Client: My target is an imelysin-like domain-containing protein from Acinetobacter: MNIKLFTALFLIIALSACNKEPEQHATAQTDRPTLTAQFEQSDEMISKYLDQLDDPNTTLDDKTRIVCQDYPKEYKSNYMPNLLKLNPENYTETKLLSDLDIALNYYKEKENIQCKDTK

My starting nanobody, numbered sequentially: QVQLVETGGGLVQAGGSLRLSCAASGRDIRLYSMAWFRQAPGTEREFVALINVIGITFYADSVKGRFVISRDNDKNMAYLQMNSLKSEDTAIYYCGASERPVTGSPNRLERYDYWGQGTQVTVSS

The predicted pose of the binder on its target:
Amino acid sequence: MNIKLFTALFLIIALSACNKEPEQHATAQTDRPTLTAQFEQSDEMISKYLDQLDDPNTTLDDKTRIVCQDYPKEYKSNYMPNLLKLNPENYTETKLLSDLDIALNYYKEKENIQCKDTK
Amino acid sequence: QVQLVETGGGLVQAGGSLRLSCAASGRDIRLYSMAWFRQAPGTEREFVALINVIGITFYADSVKGRFVISRDNDKNMAYLQMNSLKSEDTAIYYCGASERPVTGSPNRLERYDYWGQGTQVTVSS
């Protein structure tokens, strides 16, 4: 989606004269290359959860943990916040949380999963 | 089972526009993420656009800003508006549907369980 955002080359241009590391990236500011990397890492983790949920060899215990804990946690903690920062014109928190609920409910129905949290 | 039929392909001059339609029957498309893929001769089927069940869209970089995917759930239709067409857009365009969540994997063909027969788009210079 945001692969054209490798315009992060601006940051590299600022370092054109030598191989110094960009110390500014480590402290208070999140630049677009860092946001993209964090989103891509979370996108890969979500993709892995979806593959496990679709795999008939994944145990019901593992599917239950993914649906009730791991997937919503990763989505809310990493996937959604990074996507909102990268593309605020096309996404809202409400819409993305609704998309999460649709995905979780799909697997809850398919696998007859009931989550044991304190609702 | 959902059945999908694409229409609207044809011959068009470069710079022109076409609108593809994907008519669904058998099931309500509200249950599905809808996508368009395309395949030129001698290549693999490649992702073009996705619209999920709540209307979030994703586009391949090569078509972003030129193509618009949409859905009309009441008519059981999905659409691809193609503007500013280029010779490189010449391909067979396929409508695909997935009832599984596709967030995180829009380009993966295996997530789409239902496909139309395809419609030819030919862009002449």

How does it sit?

Consultant: These structures and binding changes are all computed, not measured. The nanobody meets a largely helical surface. In CDR2, Asn52 hydrogen-bonds to target Asp99 beside hydrophobic Val53, Ile54 and Ile56. In CDR3, Pro101 nestles among target Leu50, Ala103, Tyr106 and Tyr107, while arginines pair with target Asp51 and Asp54. The best design so far serves as our template.

Client: Binder Val53 and Ile54 both touch target Ile102, and Ile54 also meets Lys95, Ser98 and Asp99. Can I order Val53Trp/Ile54Thr without losing binding?

Consultant: Yes, predicted binding holds about steady, so the template stays. Trp53 still touches Ile102, and Thr54 trades packing for a hydrogen bond to Asp99, perhaps an even exchange.

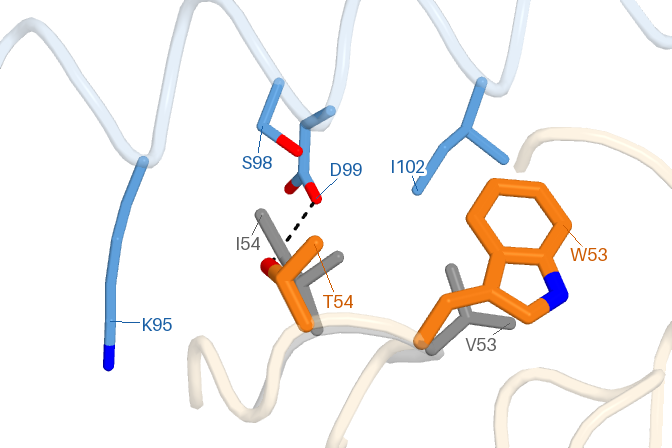
Val53Trp/Ile54Thr near target Asp99 and Ile102, with old side chains gray, new ones orange and target residues blue. Throughout, dashed lines are the polar contacts of just the one model drawn; the text goes by what most predictions agree on, which may be fewer bonds.

Client: Arg100 pairs with target Asp54 and leans on Tyr106; Thr103 touches target Tyr79 and hydrogen-bonds to Asp99. Which way would Arg100Tyr/Thr103Phe move binding?

Consultant: Sharply downward, the prediction says, with no reliable placement. Losing polar partners for those aspartates may be responsible.

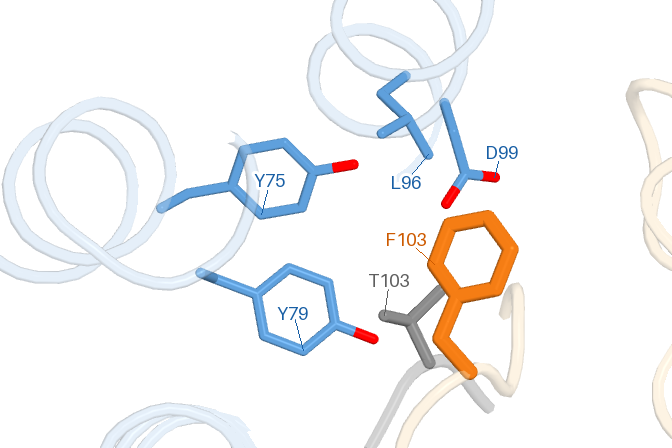
Thr103Phe overlaid on the template's pose, near target Tyr79 and Asp99.

Client: Ile56 rests against target Tyr91 and Lys95, Ser105 hydrogen-bonds to target Ser47, and Arg111 pairs with target Asp54. Is Ile56Thr/Ser105Asn/Arg111Gln an improvement or a liability?

Consultant: A major predicted liability, leaving the pose uncertain. Hydrophobic surface and a positive charge disappear together, and either could matter.

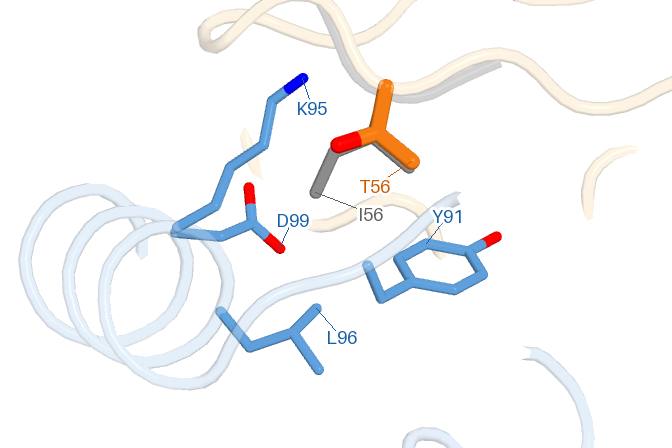
Ile56Thr overlaid on the template's pose, near target Tyr91 and Lys95.

Client: Next to Ile56, Thr57 grazes target Tyr91. Does Ile56Trp/Thr57Ile bind less well than the template?

Consultant: Yes, much less well in the model, which finds no convincing arrangement. Tryptophan may be too bulky between target Tyr91 and Lys95, though Ile57 could contribute.

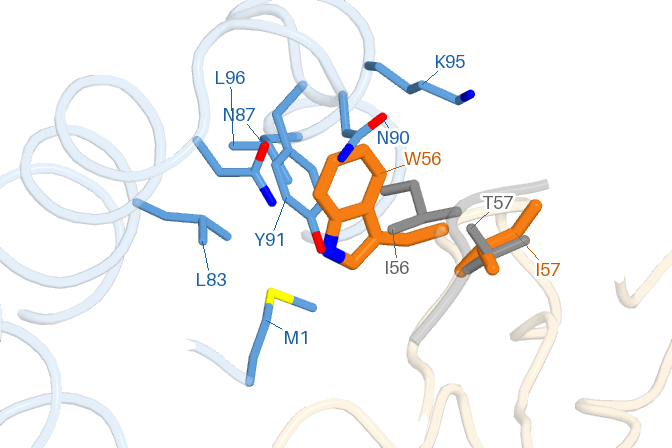
Ile56Trp/Thr57Ile overlaid on the template's pose, near target Tyr91 and Lys95.

Client: Can I safely order Arg100Asn/Pro101Met, changing a salt bridge to target Asp54 and the proline beside target Tyr106 and Tyr107?

Consultant: No, predicted binding falls steeply and no dependable pose emerges. Besides losing charge, the loop probably loses the shape proline imposes.

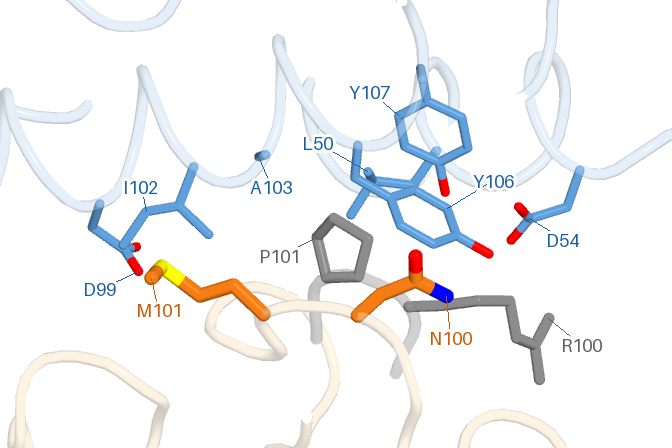
Arg100Asn/Pro101Met overlaid on the template's pose, near target Asp54 and Tyr106.

Client: Suppose the template acquires Ile56Phe/Pro101Glu, at the contacts with target Tyr91 and Tyr107 respectively. Where does binding go?

Consultant: Far downward, by prediction, and the docking is unresolved. Glutamate would bring charge into a largely hydrophobic pocket, although Phe56 may also fit poorly.

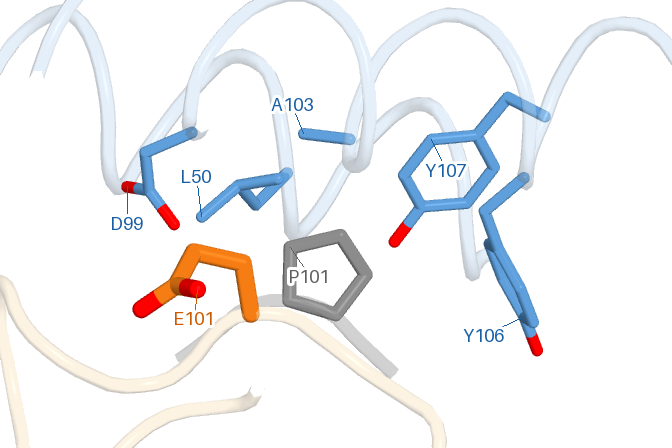
Pro101Glu overlaid on the template's pose, near target Leu50 and Tyr107.

Client: Gly104 only brushes target Asp43, Ser47 and Tyr79, and Leu109 has no lasting contact. Does Gly104Pro/Leu109Pro help or hurt?

Consultant: It improves predicted binding and becomes the template. Pro104 lies against target Ile46 and Tyr79, while Pro109 makes no stable contact. The pose shifts: binder Phe58 reaches Tyr91 and Ser105 hydrogen-bonds to Asp43, while Ile54 leaves Lys95 and Thr103 leaves Tyr79. Either proline may help by stiffening CDR3.

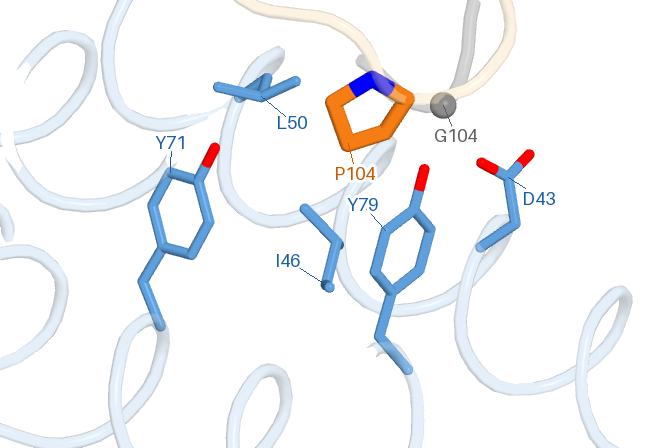
Gly104Pro near target Ile46 and Tyr79.

Client: Gly55 skims target Lys95, and Arg111 now just grazes target Asp51. Does Gly55Arg/Arg111Gly bind less well?

Consultant: Yes, far less well as modelled, without a trustworthy pose. Such faint contacts don't explain it; loop shape may be disturbed.

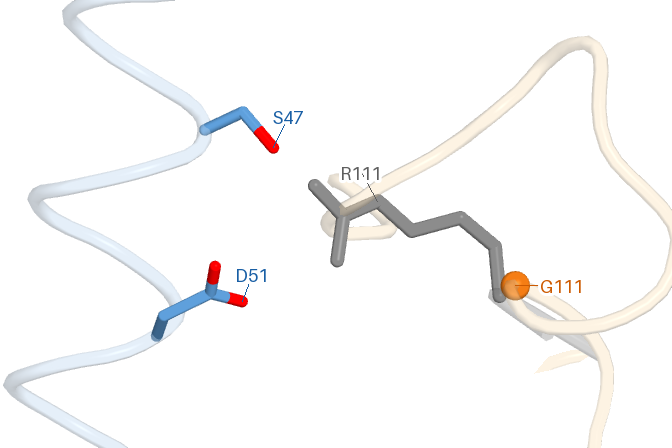
Arg111Gly overlaid on the template's pose, near target Ser47 and Asp51.

Client: Val53 touches target Ile102, Ile54 touches Ser98 and Ile102, and Pro104 touches Ile46 and Tyr79. Can I order Val53Met/Ile54Asn/Pro104Tyr without worry?

Consultant: No, expect a large drop. Met53 keeps Ile102, Asn54 hydrogen-bonds to Ser98, and Tyr104 adds target Leu50 and Tyr75. But the pose shifts, breaking hydrogen bonds from binder Thr103 to Asp99 and Ser105 to Asp43, which may outweigh the extra packing.

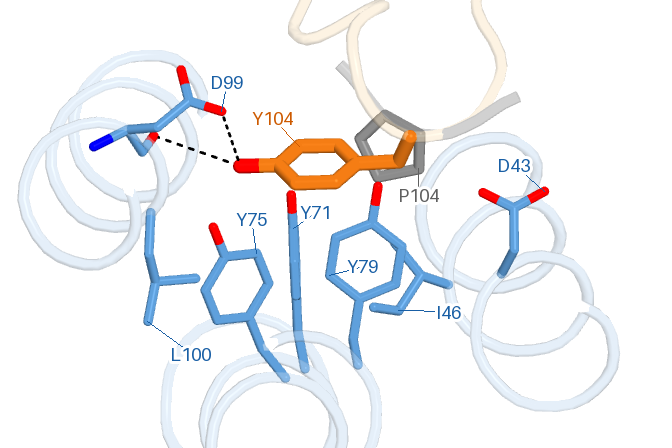
Pro104Tyr near target Ile46, Tyr75 and Tyr79.

Client: With Gly55 at the edge of target Lys95 and Pro101 against target Tyr106, which way would Gly55Glu/Pro101Met take binding?

Consultant: Steeply down in the prediction, with no settled placement. Glycine and proline both have unusual backbone preferences that the replacements may not reproduce.

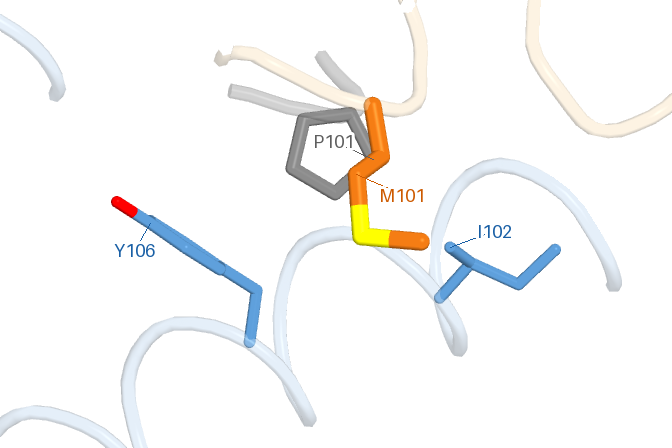
Pro101Met overlaid on the template's pose, near target Ile102 and Tyr106.

Client: Ile56 now contacts target Tyr91, Lys95, Leu96 and Asp99, and Phe58 also meets Tyr91. Is Ile56Glu/Phe58Ile a gain or a liability?

Consultant: A severe predicted liability; the complex cannot be placed reliably. Glutamate beside Asp99 could be repelled, and an aromatic contact goes too.

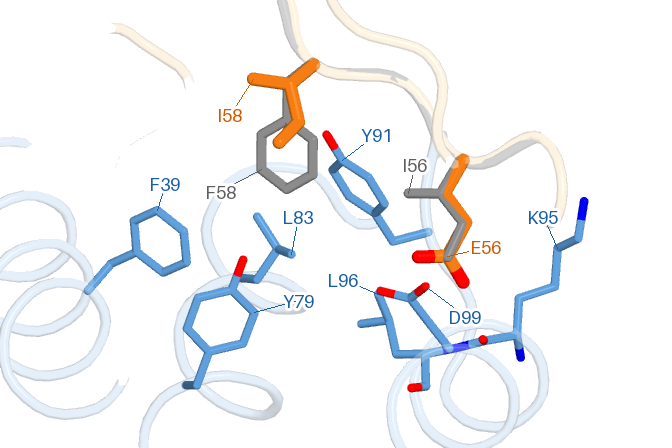
Ile56Glu/Phe58Ile overlaid on the template's pose, near target Tyr91 and Asp99.

Client: Thr57's backbone hydrogen-bonds to target Tyr91, and Ser105 bonds to target Asp43 through backbone and side chain. Does Thr57Trp/Ser105Asn bind less well?

Consultant: Yes, predicted binding is weaker. The pose shifts, Trp57 hardly reaches Tyr91, and Asn105 keeps only the backbone bond. Small hydroxyl side chains may suit these spots better.

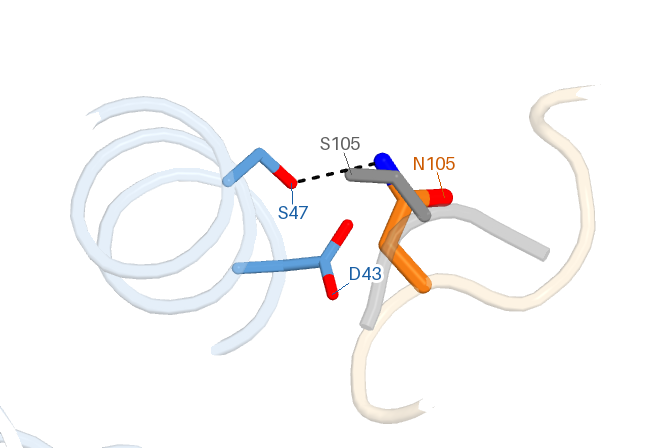
Ser105Asn near target Asp43 and Ser47.

Client: Asn52 hydrogen-bonds to target Asp99, and Ile54 lies on target Ser98 and Ile102. Can I order Asn52His/Ile54Thr without losing binding?

Consultant: Yes, predicted binding improves greatly, making this the template. Both new residues press against Asp99 and hydrogen-bond to it, plausibly satisfying its carboxylate better. As the pose shifts, binder Thr103 switches from Asp99 to Asp43, Phe58 moves from Tyr91 to Phe39, Pro104 leaves Ile46, and binder Asp61 comes near like-charged target Glu40. Neither substitution can be credited alone.

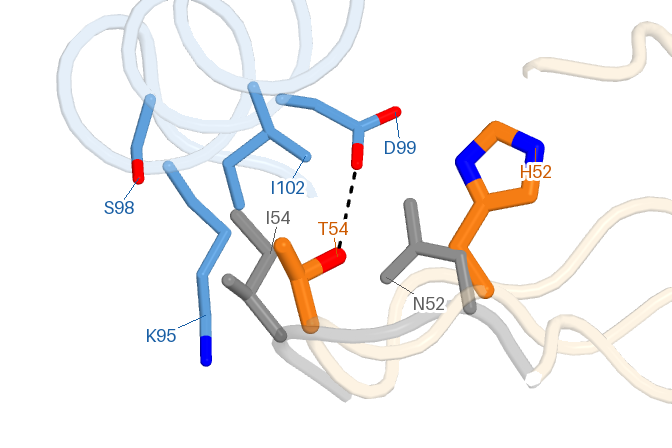
Asn52His/Ile54Thr near target Ser98, Asp99 and Ile102.

Client: His52 bonds to target Asp99, Val53 now scarcely reaches target Ile102, and binder Pro106 has no persistent contact. Where would His52Thr/Val53Trp/Pro106Tyr move binding?

Consultant: Upward, the model predicts, so it becomes the template. Thr52 keeps the Asp99 bond, and Trp53 covers target Asp99, Ile102 and Ala103. Binder Tyr106 lies along target Ser47, Leu50 and Asp51, hydrogen-bonding to Asp51 and Asp54. Binder Thr54 gains a backbone bond to Asp99 and Asp61 leaves Glu40, though Arg108 loses target Ser47. The added aromatic surface probably helps, but Trp53 earlier came with no net gain, so credit is uncertain.

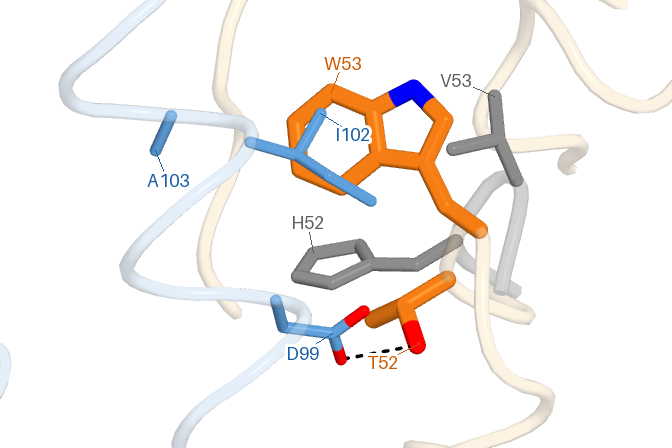
His52Thr/Val53Trp near target Asp99, Ile102 and Ala103.

Client: Pro101 again sits among target Leu50, Ala103, Tyr106 and Tyr107, and Arg111 pairs with target Asp54. Does Pro101Val/Arg111Trp help or hurt?

Consultant: It hurts badly in the prediction, leaving no credible pose. Valine is compact but lacks proline's ring, and tryptophan cannot form the salt bridge; either might explain it.

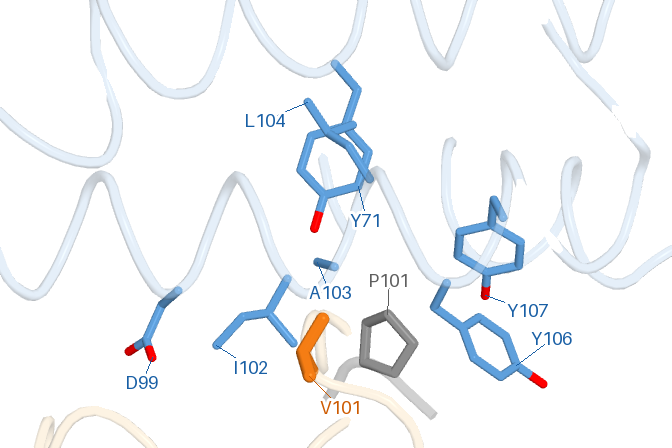
Pro101Val overlaid on the template's pose, near target Ala103, Tyr106 and Tyr107.

Client: Trp53 covers target Asp99, Ile102 and Ala103, and Pro104 rests on target Asp43. Does Trp53Tyr/Pro104Gly bind less well?

Consultant: Yes, much less well by prediction. Tyr53 loses Ala103, and Gly104 makes a backbone hydrogen bond to Asp43. Binder Thr103 gains Ile46 and Tyr79, and Arg111 gains Asp51, so contacts alone explain little. A smaller ring and a looser loop may be the cost.

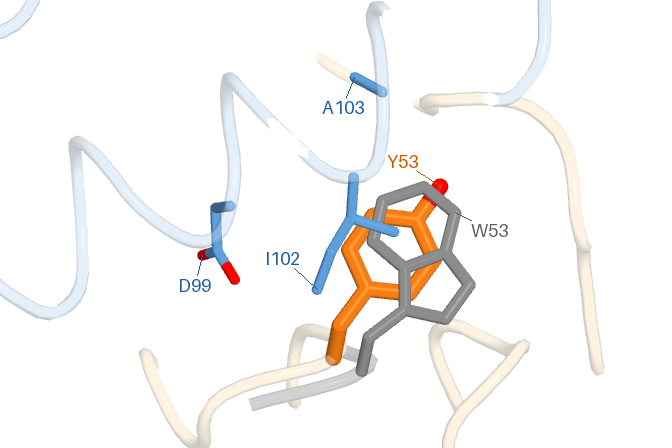
Trp53Tyr near target Asp99, Ile102 and Ala103.

Client: Thr52 bonds to target Asp99, Arg100 leans on target Tyr106, and Pro104 meets target Asp43. Can I safely order Thr52Tyr/Arg100Lys/Pro104Lys?

Consultant: No, predicted binding plunges and the pose is undetermined. Tyrosine may crowd Asp99, and lysine at 104 gives up rigidity despite complementing the nearby acids.

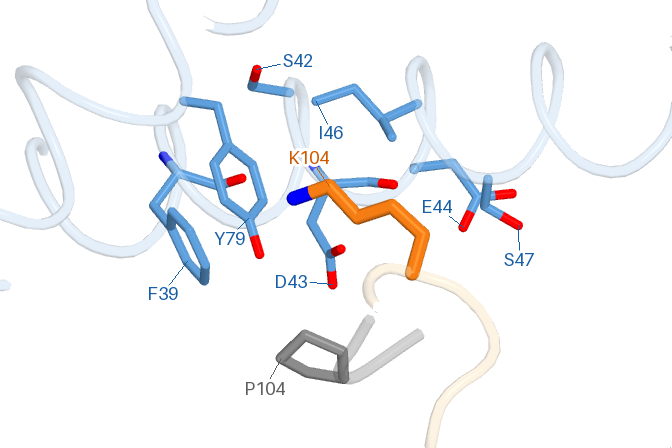
Pro104Lys overlaid on the template's pose, near target Asp43 and Glu44.

Client: Which design comes out best?

Consultant: The one carrying Asn52Thr/Val53Trp/Ile54Thr/Gly104Pro/Pro106Tyr/Leu109Pro, predicted to bind far better than the start, with a confidently modelled interface: QVQLVETGGGLVQAGGSLRLSCAASGRDIRLYSMAWFRQAPGTEREFVALITWTGITFYADSVKGRFVISRDNDKNMAYLQMNSLKSEDTAIYYCGASERPVTPSYNRPERYDYWGQGTQVTVSS

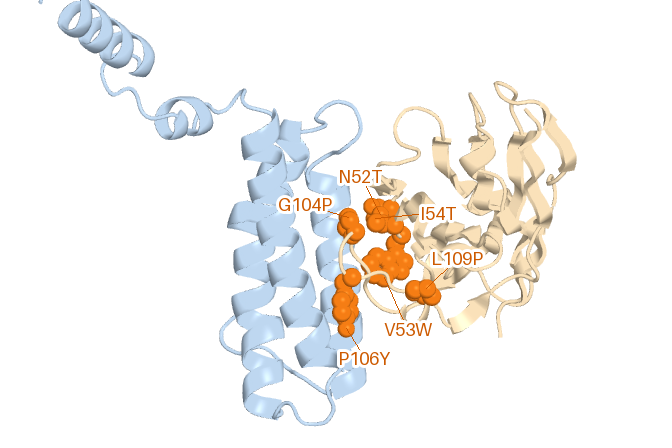
The final complex, target pale blue and binder pale orange, with side chains that differ from the start as orange spheres.

Client: What does this target want from a binder?

Consultant: The predictions favor hydrogen-bond donors at its aspartates, with close packing between them. In CDR2, that means Thr52 and Thr54 at target Asp99, a broad Trp53 over target Ile102 and Ala103, and aliphatic Ile56 against target Tyr91, Lys95 and Leu96. Binder Thr57's backbone holds Tyr91, and Phe58 meets target Leu83.

In CDR3, they favor Pro101 in the pocket by target Tyr106 and Tyr107, with Arg100 alongside, and small hydroxyls at 103 and 105 flanking Pro104 at target Asp43. Binder Tyr106 bonds to target Asp51 and Asp54, and Arg111 supplies positive charge at Asp54.

They disfavor replacing binder Gly55, Ile56, Arg100, Pro101, Pro104 or Arg111, and especially putting acids into the hydrophobic contacts. Because the substitutions came in groups, these are patterns across variants rather than isolated effects.